The target is 2-keto-3-deoxy-6-phospho-gluconate aldolase from Bacillota.

Target sequence: MDSETARHAILHGAQFIIAPNYNEGVAKICNRYQIPYAPGCTSLTEAVDALSLGATFIKAFPISDFYGPKLVKVFKTPIPDMPVLASGGINIENLHIWLENGVDVCGFGGLLTKGSVEDIAKNANKIREIIKNIRKI

Starting minibinder: RVVVESYDDGVRVLAIRDGDGVSGLFVANADPDDPDLLRRVEFFFSRIVEAYAKPGSETVERRSSEPDPNVTIREYEVDPDRVPGVEVHDN

In silico complex, binder last:
Amino acid sequence: MDSETARHAILHGAQFIIAPNYNEGVAKICNRYQIPYAPGCTSLTEAVDALSLGATFIKAFPISDFYGPKLVKVFKTPIPDMPVLASGGINIENLHIWLENGVDVCGFGGLLTKGSVEDIAKNANKIREIIKNIRKI
Amino acid sequence: RVVVESYDDGVRVLAIRDGDGVSGLFVANADPDDPDLLRRVEFFFSRIVEAYAKPGSETVERRSSEPDPNVTIREYEVDPDRVPGVEVHDN
């Protein structure tokens, strides 16, 4: 994702941008047009730069799967107020790990939408229970 | 449909429903006493609504769900003519 691609998307009606990478030009264009921007950042320097330019969240996108949910805690230890969004690879089994490491917003796909109506409702109830348990700490 | 649930304990949920399934789900674990995080979540969710919702289709319900926190539910019809240019490069 670069600034020309982001500008083109915004001019054609994009209402938010979530990207696996950080680009300074994208942050500036999103801030100018009041579009939420959530770049993937794997260093504190990238995250601080993105927030300074008006990014709405920092996306905890793991490079090569080595960083996972721990990246959130690494960023949140020196900057507890950092707004962190995670999507991709989140499910019922690992959600508690993401929340324990301090994630603020989770995006979910596919697995919550498959199965019977009872299975889907069961997953939604589990998510609220997991949040309740985290908040007790 | 797009459904946005705002719980009094700060939890926010946005679901994009298509028939009997969910094509997208965002859950925010926000502290009700953290106005900056809530503002960012509400900004983000409002733009998702703008991307999908038919203008004027909002319905609002306040629900009591003891022992769980009270919730405000906003529901929107999906506008088939609004094709959002959503940029997601996760997978």

All structures here, and the effect of every mutation, are computed predictions rather than measurements.

Problem. Does predicted binding survive the binder mutations Ala28 to Arg and Glu50 to Pro intact?

Solution. No, it weakens. On the binder's third strand, Arg28 reaches target Leu99, but Pro50 lets go of most of the contact with target Gln15. Proline lacks a backbone NH and may disturb the helix it sits in. The binder shifts, breaking its Asp9 salt bridge to target Arg135. The starting sequence remains the working design.

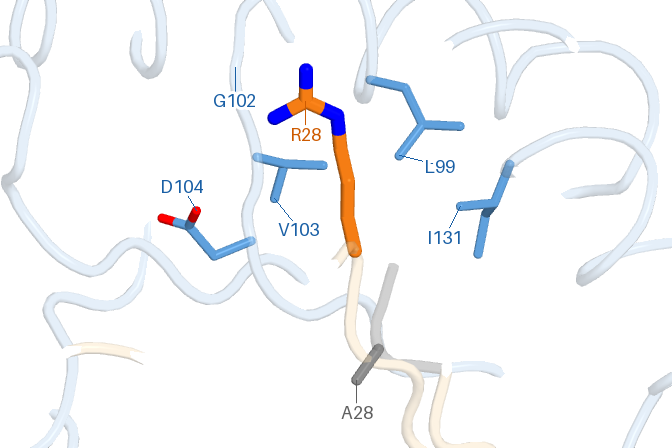
Ala28 to Arg near target Leu99 and Asp104, with the old binder laid onto the new pose (old side chain gray, new one orange, target residues blue). Only one of the repeated predictions is pictured each time, with dashes for its possible hydrogen bonds; a bond that most other predictions lack is treated as absent in the text.

Problem. Would Ala28 to Leu, Arg40 to Lys and Ala51 to Gln make this binder worse or better?

Solution. Worse, by prediction. In the binder's helix, Arg40 hydrogen-bonds to the backbone of target Ala55 and Thr56. Lysine keeps the charge but loses both bonds, suggesting that charge alone is insufficient. Gln51 adds a bond to the backbone of target Gln15, while Leu28 makes only glancing contacts.

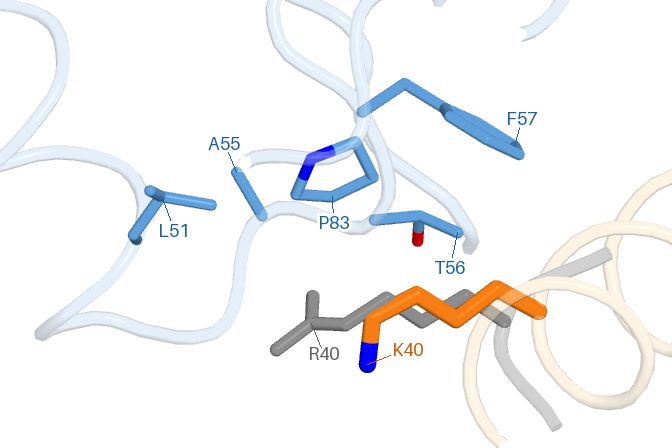
Arg40 to Lys beside target Ala55, Thr56, Phe57 and Pro83.

Problem. What happens to binding with Tyr7 to Phe, Val11 to Ile and Phe43 to Trp?

Solution. The prediction is roughly unchanged, so the working design stays. Phe7 rests against target Arg128 as tyrosine does. The larger Ile11 and Trp43 keep the old contacts and add target Arg135 and Thr56, respectively, with no evident net benefit.

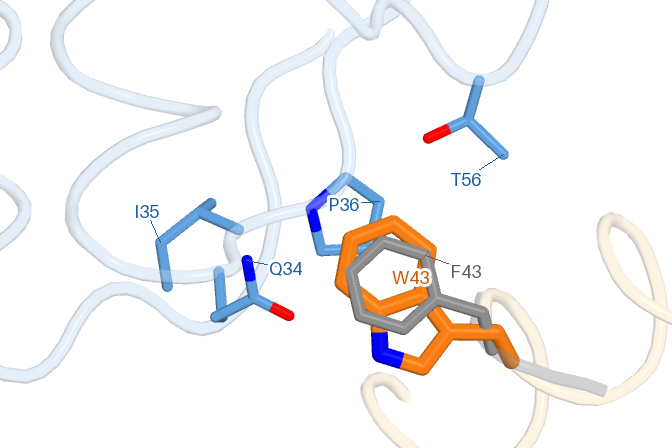
Phe43 to Trp against target Gln34, Ile35, Pro36 and Thr56.

Problem. Does the mutant with Asp20 to Tyr and Phe26 to His bind more tightly than the working design?

Solution. No, it is predicted to bind less tightly. Loop position 20 has no lasting target contact either way. On the third strand, Phe26 lies over target Gly107, which the smaller, more polar histidine only grazes. That lost cover may explain why the binder shifts.

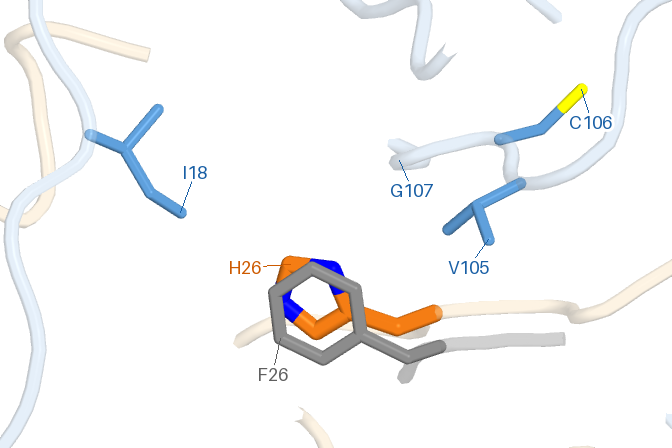
Phe26 to His near target Cys106 and Gly107.

Problem. With Asp9 to Met and Asp90 to Asn, is binding tightened or loosened?

Solution. Loosened, going by the model. Both mutations remove a negative charge from a binder loop. Asp9 forms salt bridges with target Arg128 and Arg135, and Asp90 with target Lys59. The mutant loses all three, and Met9 leaning on target Lys132 appears to be poor compensation.

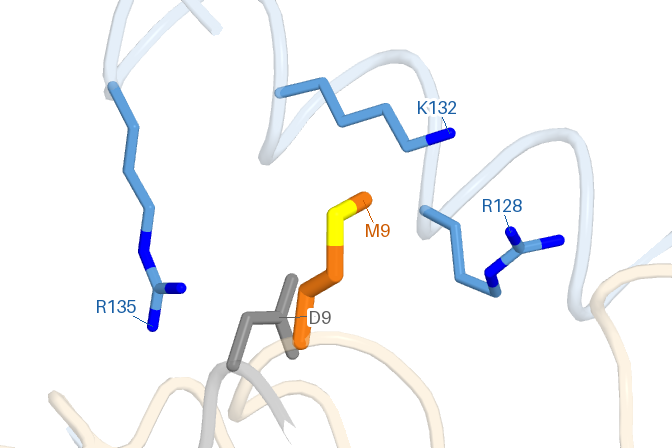
Asp9 to Met among target Arg128, Lys132 and Arg135.

Problem. What is your best estimate of the effect of Val22 to Thr, Leu25 to Val and Ala28 to Tyr?

Solution. They weaken binding, by the computed estimate. All three lie on the strand that pairs with the target. Val25 keeps the backbone bond to target Phe108 but trades leucine's packing there for target Leu112. Thr22 picks up target Thr113 and Tyr28 target Val105, yet the binder shifts and its Val11 leaves target Ile131.

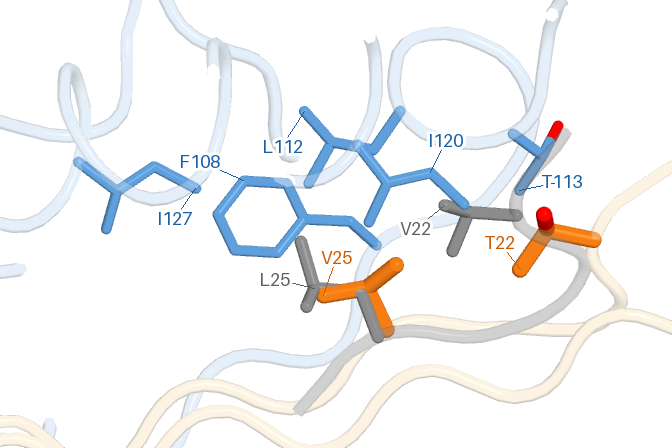
Leu25 to Val and Val22 to Thr near target Phe108, Leu112 and Thr113.

Problem. Does binding survive Phe26 to Tyr, Arg40 to Asn and Glu50 to Arg?

Solution. Yes, it is predicted to stay about the same, and the working design is unchanged. Tyr26 still covers target Gly107 and adds target Leu111, while Arg50 takes over the contact with target Gln15. Unlike lysine, Asn40 retains a bond to the backbone of target Thr56, which may matter more than positive charge.

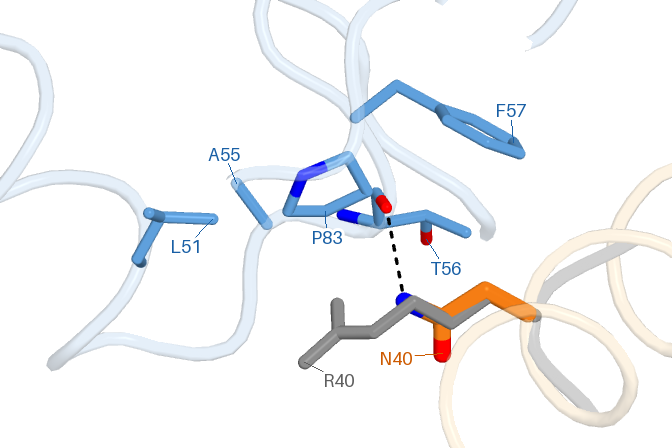
Arg40 to Asn beside target Thr56 and Phe57.

Problem. Would Leu37 to Tyr, Arg47 to Leu and Asp90 to Phe make binding worse or better?

Solution. Far worse, by prediction, and the mutant cannot be placed reliably on the target. In the working design, Leu37 touches target Asp104, Arg47 hydrogen-bonds to target Gln15 and the backbone of target Gln34, and Asp90 pairs with target Lys59. Leucine and phenylalanine cannot supply those polar links, though the blame cannot be apportioned.

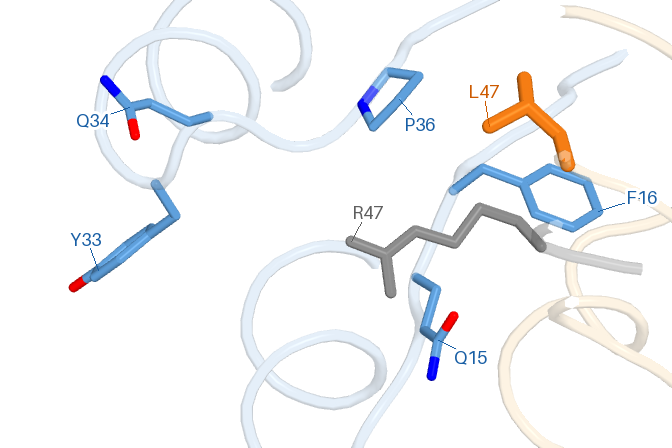
Arg47 to Leu, shown with target Gln15, Gln34 and Pro36.

Problem. What happens if we go with Gly24 to Phe, Asp31 to Glu and Phe43 to Arg?

Solution. Predicted binding improves, and this mutant becomes the working design. The contacts do not readily explain it. Phe24, like glycine, only brushes target Phe108, and the longer Glu31 just reaches target Arg135. In the helix, Arg43 gives up most of phenylalanine's packing on target Gln34, Ile35 and Pro36, so an aromatic ring seems dispensable there.

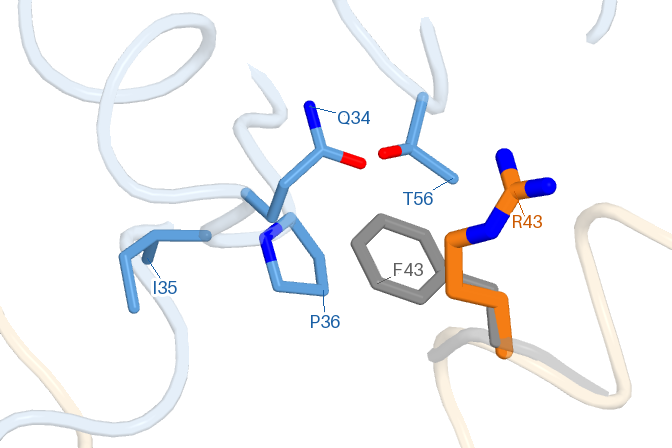
Phe43 to Arg near target Gln34, Ile35 and Pro36.

Problem. Does the mutant with Asn29 to Pro, Phe44 to Leu and Glu50 to Arg bind more tightly than the working design?

Solution. No, less tightly, the model suggests. Just past the third strand, Asn29 makes a backbone hydrogen bond with target Asp104, which Pro29 loses. Leu44 keeps target Phe57 but gives up phenylalanine's contacts with target Phe16, Ile18 and Leu85. Arg50 still meets target Gln15. Either loss could contribute.

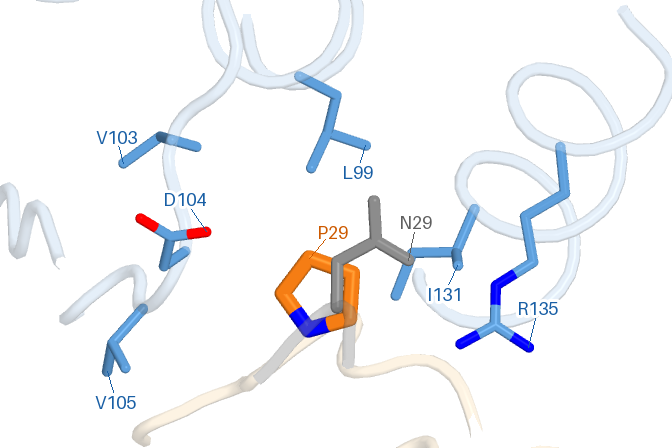
Asn29 to Pro near target Leu99, Asp104, Ile131 and Arg135.

Problem. With Ala28 to Met, Arg40 to Met and Arg47 to Lys, is binding tightened or loosened?

Solution. Greatly loosened, according to the prediction. Met40 retains only target Pro83 and Lys47 only target Pro36, while Met28 adds little. Every hydrogen bond from the two helix arginines to the target disappears, plausibly leaving the helix poorly anchored.

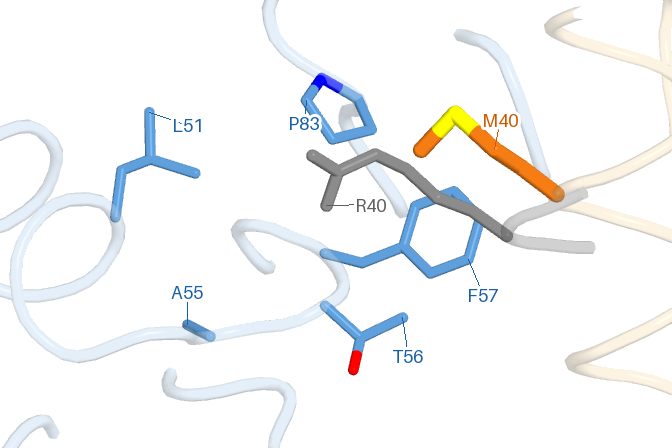
Arg40 to Met near target Ala55, Thr56 and Pro83.

Problem. Do Glu31 to Asp, Arg40 to Ala and Val88 to Tyr strengthen, weaken or preserve binding?

Solution. They weaken it, by the computed estimate. Position 31 still grazes target Arg135, and position 88 still touches target Ile18. Ala40 is the likeliest cause, since its methyl group reaches only target Phe57 and cannot hydrogen-bond to the neighboring backbone.

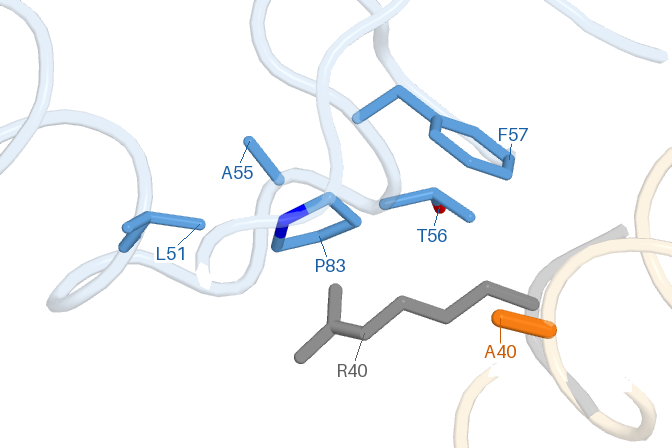
Arg40 to Ala beside target Ala55, Thr56 and Phe57.

Problem. Does binding survive Val11 to Ile and Glu50 to Arg?

Solution. Yes, and it is predicted to improve, so both join the working design. On the second strand, Ile11 extends valine's contact with target Ile131 to target Arg128 and Arg135, whose long side chains offer nonpolar surface. Binder Glu31 gains a salt bridge to target Arg135, and Arg50 stays on target Gln15. Each mutation has appeared in a neutral mutant, so the benefit may depend on context.

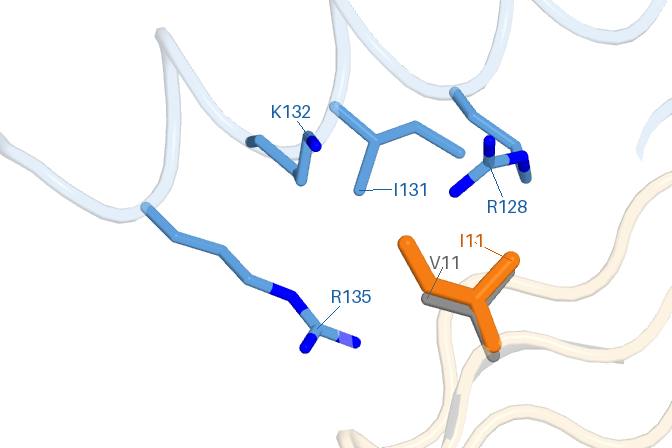
Val11 to Ile against target Arg128, Ile131 and Arg135.

Problem. Would Arg17 to Ala, Val27 to Lys and Asn29 to Ile make this binder worse or better?

Solution. Much worse, in the model. Ala17 loses arginine's contacts with target Val117 and Ile120. Lys27 keeps the strand pairing and bonds to the backbone of target Asn123, but brings a charge beside the nonpolar target Phe108 and Ile127, which is probably costly. Ile29 drops the hydrogen bond to target Arg135.

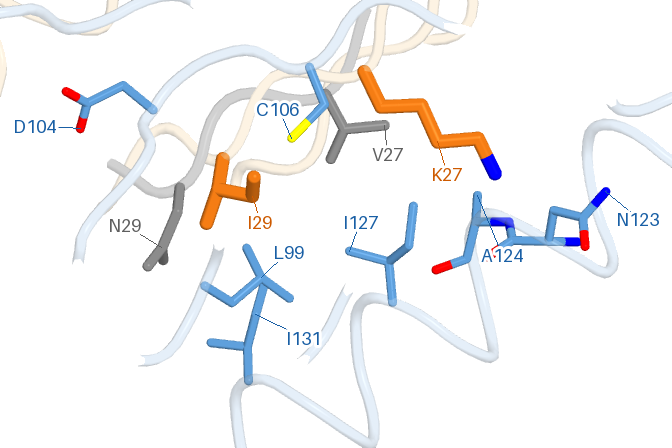
Val27 to Lys and Asn29 to Ile near target Asp104, Cys106, Asn123 and Ile127.

Problem. What happens to binding with Asn29 to Lys and Arg47 to Ser?

Solution. It is expected to get weaker. Lys29 preserves the packing on target Leu99 and Ile131 but loses the bond to target Arg135, a like charge. The short Ser47 loses the bonds to target Gln15 and Gln34. Binder Arg50 now bonds to target Gln15, apparently without making up the difference.

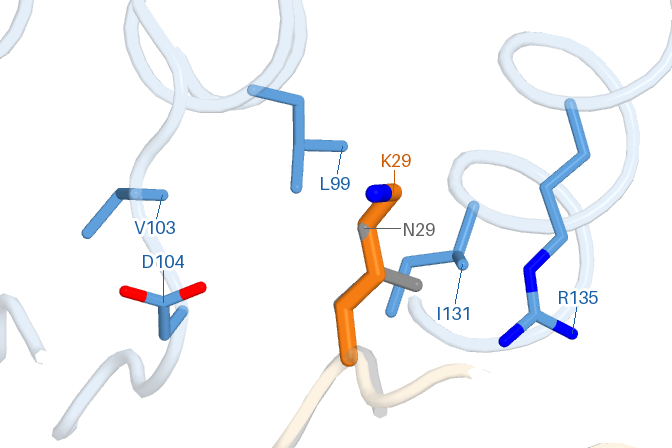
Asn29 to Lys near target Leu99, Ile131 and Arg135.

Problem. Does the mutant with Arg1 to Met and Phe44 to Leu bind more tightly than the working design?

Solution. Yes, it is predicted to, and it becomes the working design. Arg1 has no stable target contact, whereas Met1 settles on the nonpolar target Val117 and Ile120. Leu44 again keeps only target Phe57, while binder Leu37 and Ala51 gain target Phe57 and Phe16, respectively. Leucine is thus tolerated here, which points toward proline as the trouble in the earlier Leu44 mutant.

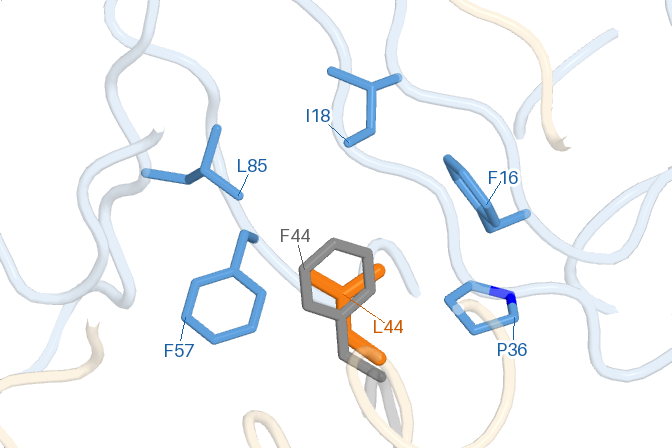
Phe44 to Leu among target Phe16, Ile18, Phe57 and Leu85.

Problem. With Tyr7 to Phe, Phe24 to Val and Arg50 to Ile, is binding tightened or loosened?

Solution. Sharply loosened, by prediction. This time Phe7 loses target Arg128, and binder Asp68 loses its salt bridge to target Lys132. Val24 still skims target Phe108 and Thr113, and Ile50 still meets target Gln15. These modest changes do not fully explain so large a drop.

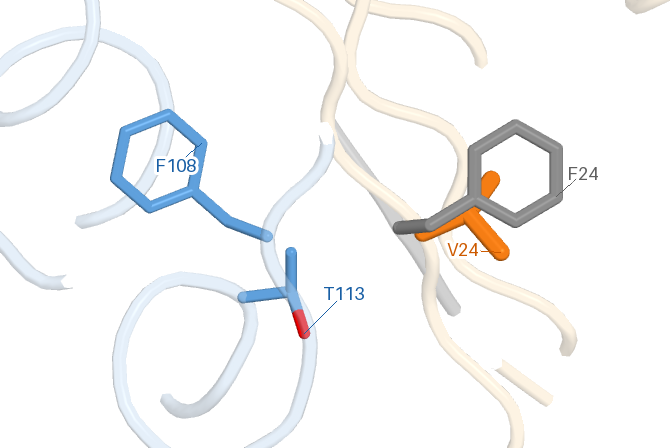
Phe24 to Val near target Phe108 and Thr113.

Problem. What is your best estimate of the effect of Asp9 to Tyr and Pro69 to Ile?

Solution. The computed estimate is weaker binding. Tyr9 reaches target Lys132 and Ile137, and loop residue Ile69 gains target Ala121, Lys122 and Asn125. As with methionine at position 9, the added packing seems not to replace the salt bridges to target Arg128 and Arg135.

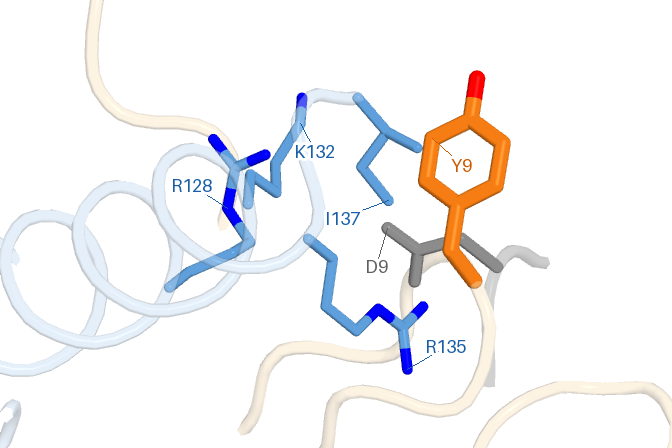
Asp9 to Tyr among target Arg128, Lys132, Arg135 and Ile137.

Problem. Does binding survive Tyr7 to Leu, Asp9 to Gly and Ala15 to Val?

Solution. No, it is predicted to weaken greatly. Leu7 leaves target Arg128, and Gly9 loses both salt bridges and even the backbone bond to target Arg135 that methionine and tyrosine keep. Val15 fits closer to target Ile120, but this probably cannot offset a detached loop.

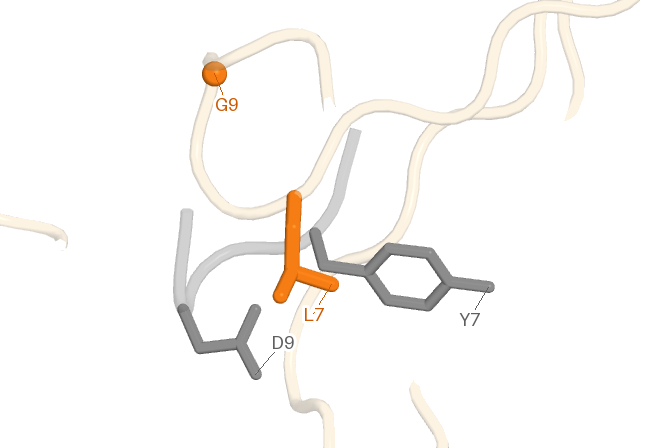
Asp9 to Gly and Tyr7 to Leu, with the old binder laid onto the new pose and no target residue close enough to draw.

The best design is the working design reached with Arg1 to Met and Phe44 to Leu. It also carries Val11 to Ile, Gly24 to Phe, Asp31 to Glu, Phe43 to Arg and Glu50 to Arg. Its interface is confidently modelled, and its predicted binding is far better than that of the start.

Final sequence: MVVVESYDDGIRVLAIRDGDGVSFLFVANAEPDDPDLLRRVERLFSRIVRAYAKPGSETVERRSSEPDPNVTIREYEVDPDRVPGVEVHDN

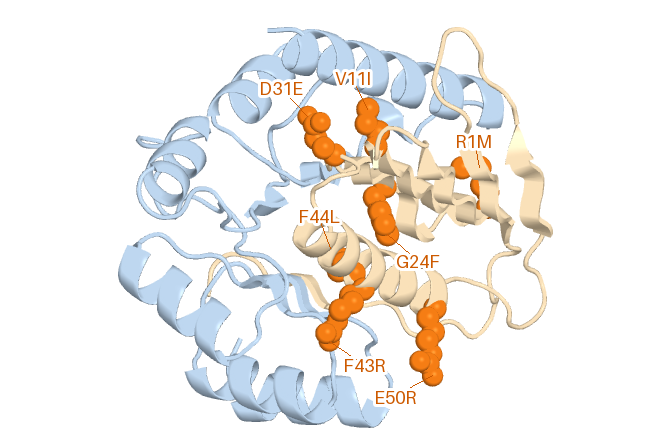
The final complex, with the target pale blue, the binder pale orange and side chains that differ from the start as orange spheres.

The predictions favor a binder whose third strand pairs with target Cys106 and Phe108, using nonpolar Leu25 and Val27 and a Phe or Tyr at 26. At the target helix bearing Arg128, Ile131 and Arg135, they favor Asp9 for salt bridges, Asn29 for hydrogen bonding, and Tyr7 and Ile11 for packing. Nonpolar Met1 suits target Val117 and Ile120. In the binder's helix, they favor hydrogen-bond donors, namely Arg40 (or possibly Asn) for the target backbone around Thr56 and Arg47 for target Gln15 and Gln34, with nonpolar residues facing target Phe16 and Phe57.

They disfavor removing the charge at binder position 9, replacing Asn29 or Arg47, and putting lysine at 27 or 40, bulk at 28 or proline at 50. Because the mutations come in groups, these preferences are inferences, firmest where several mutants agree.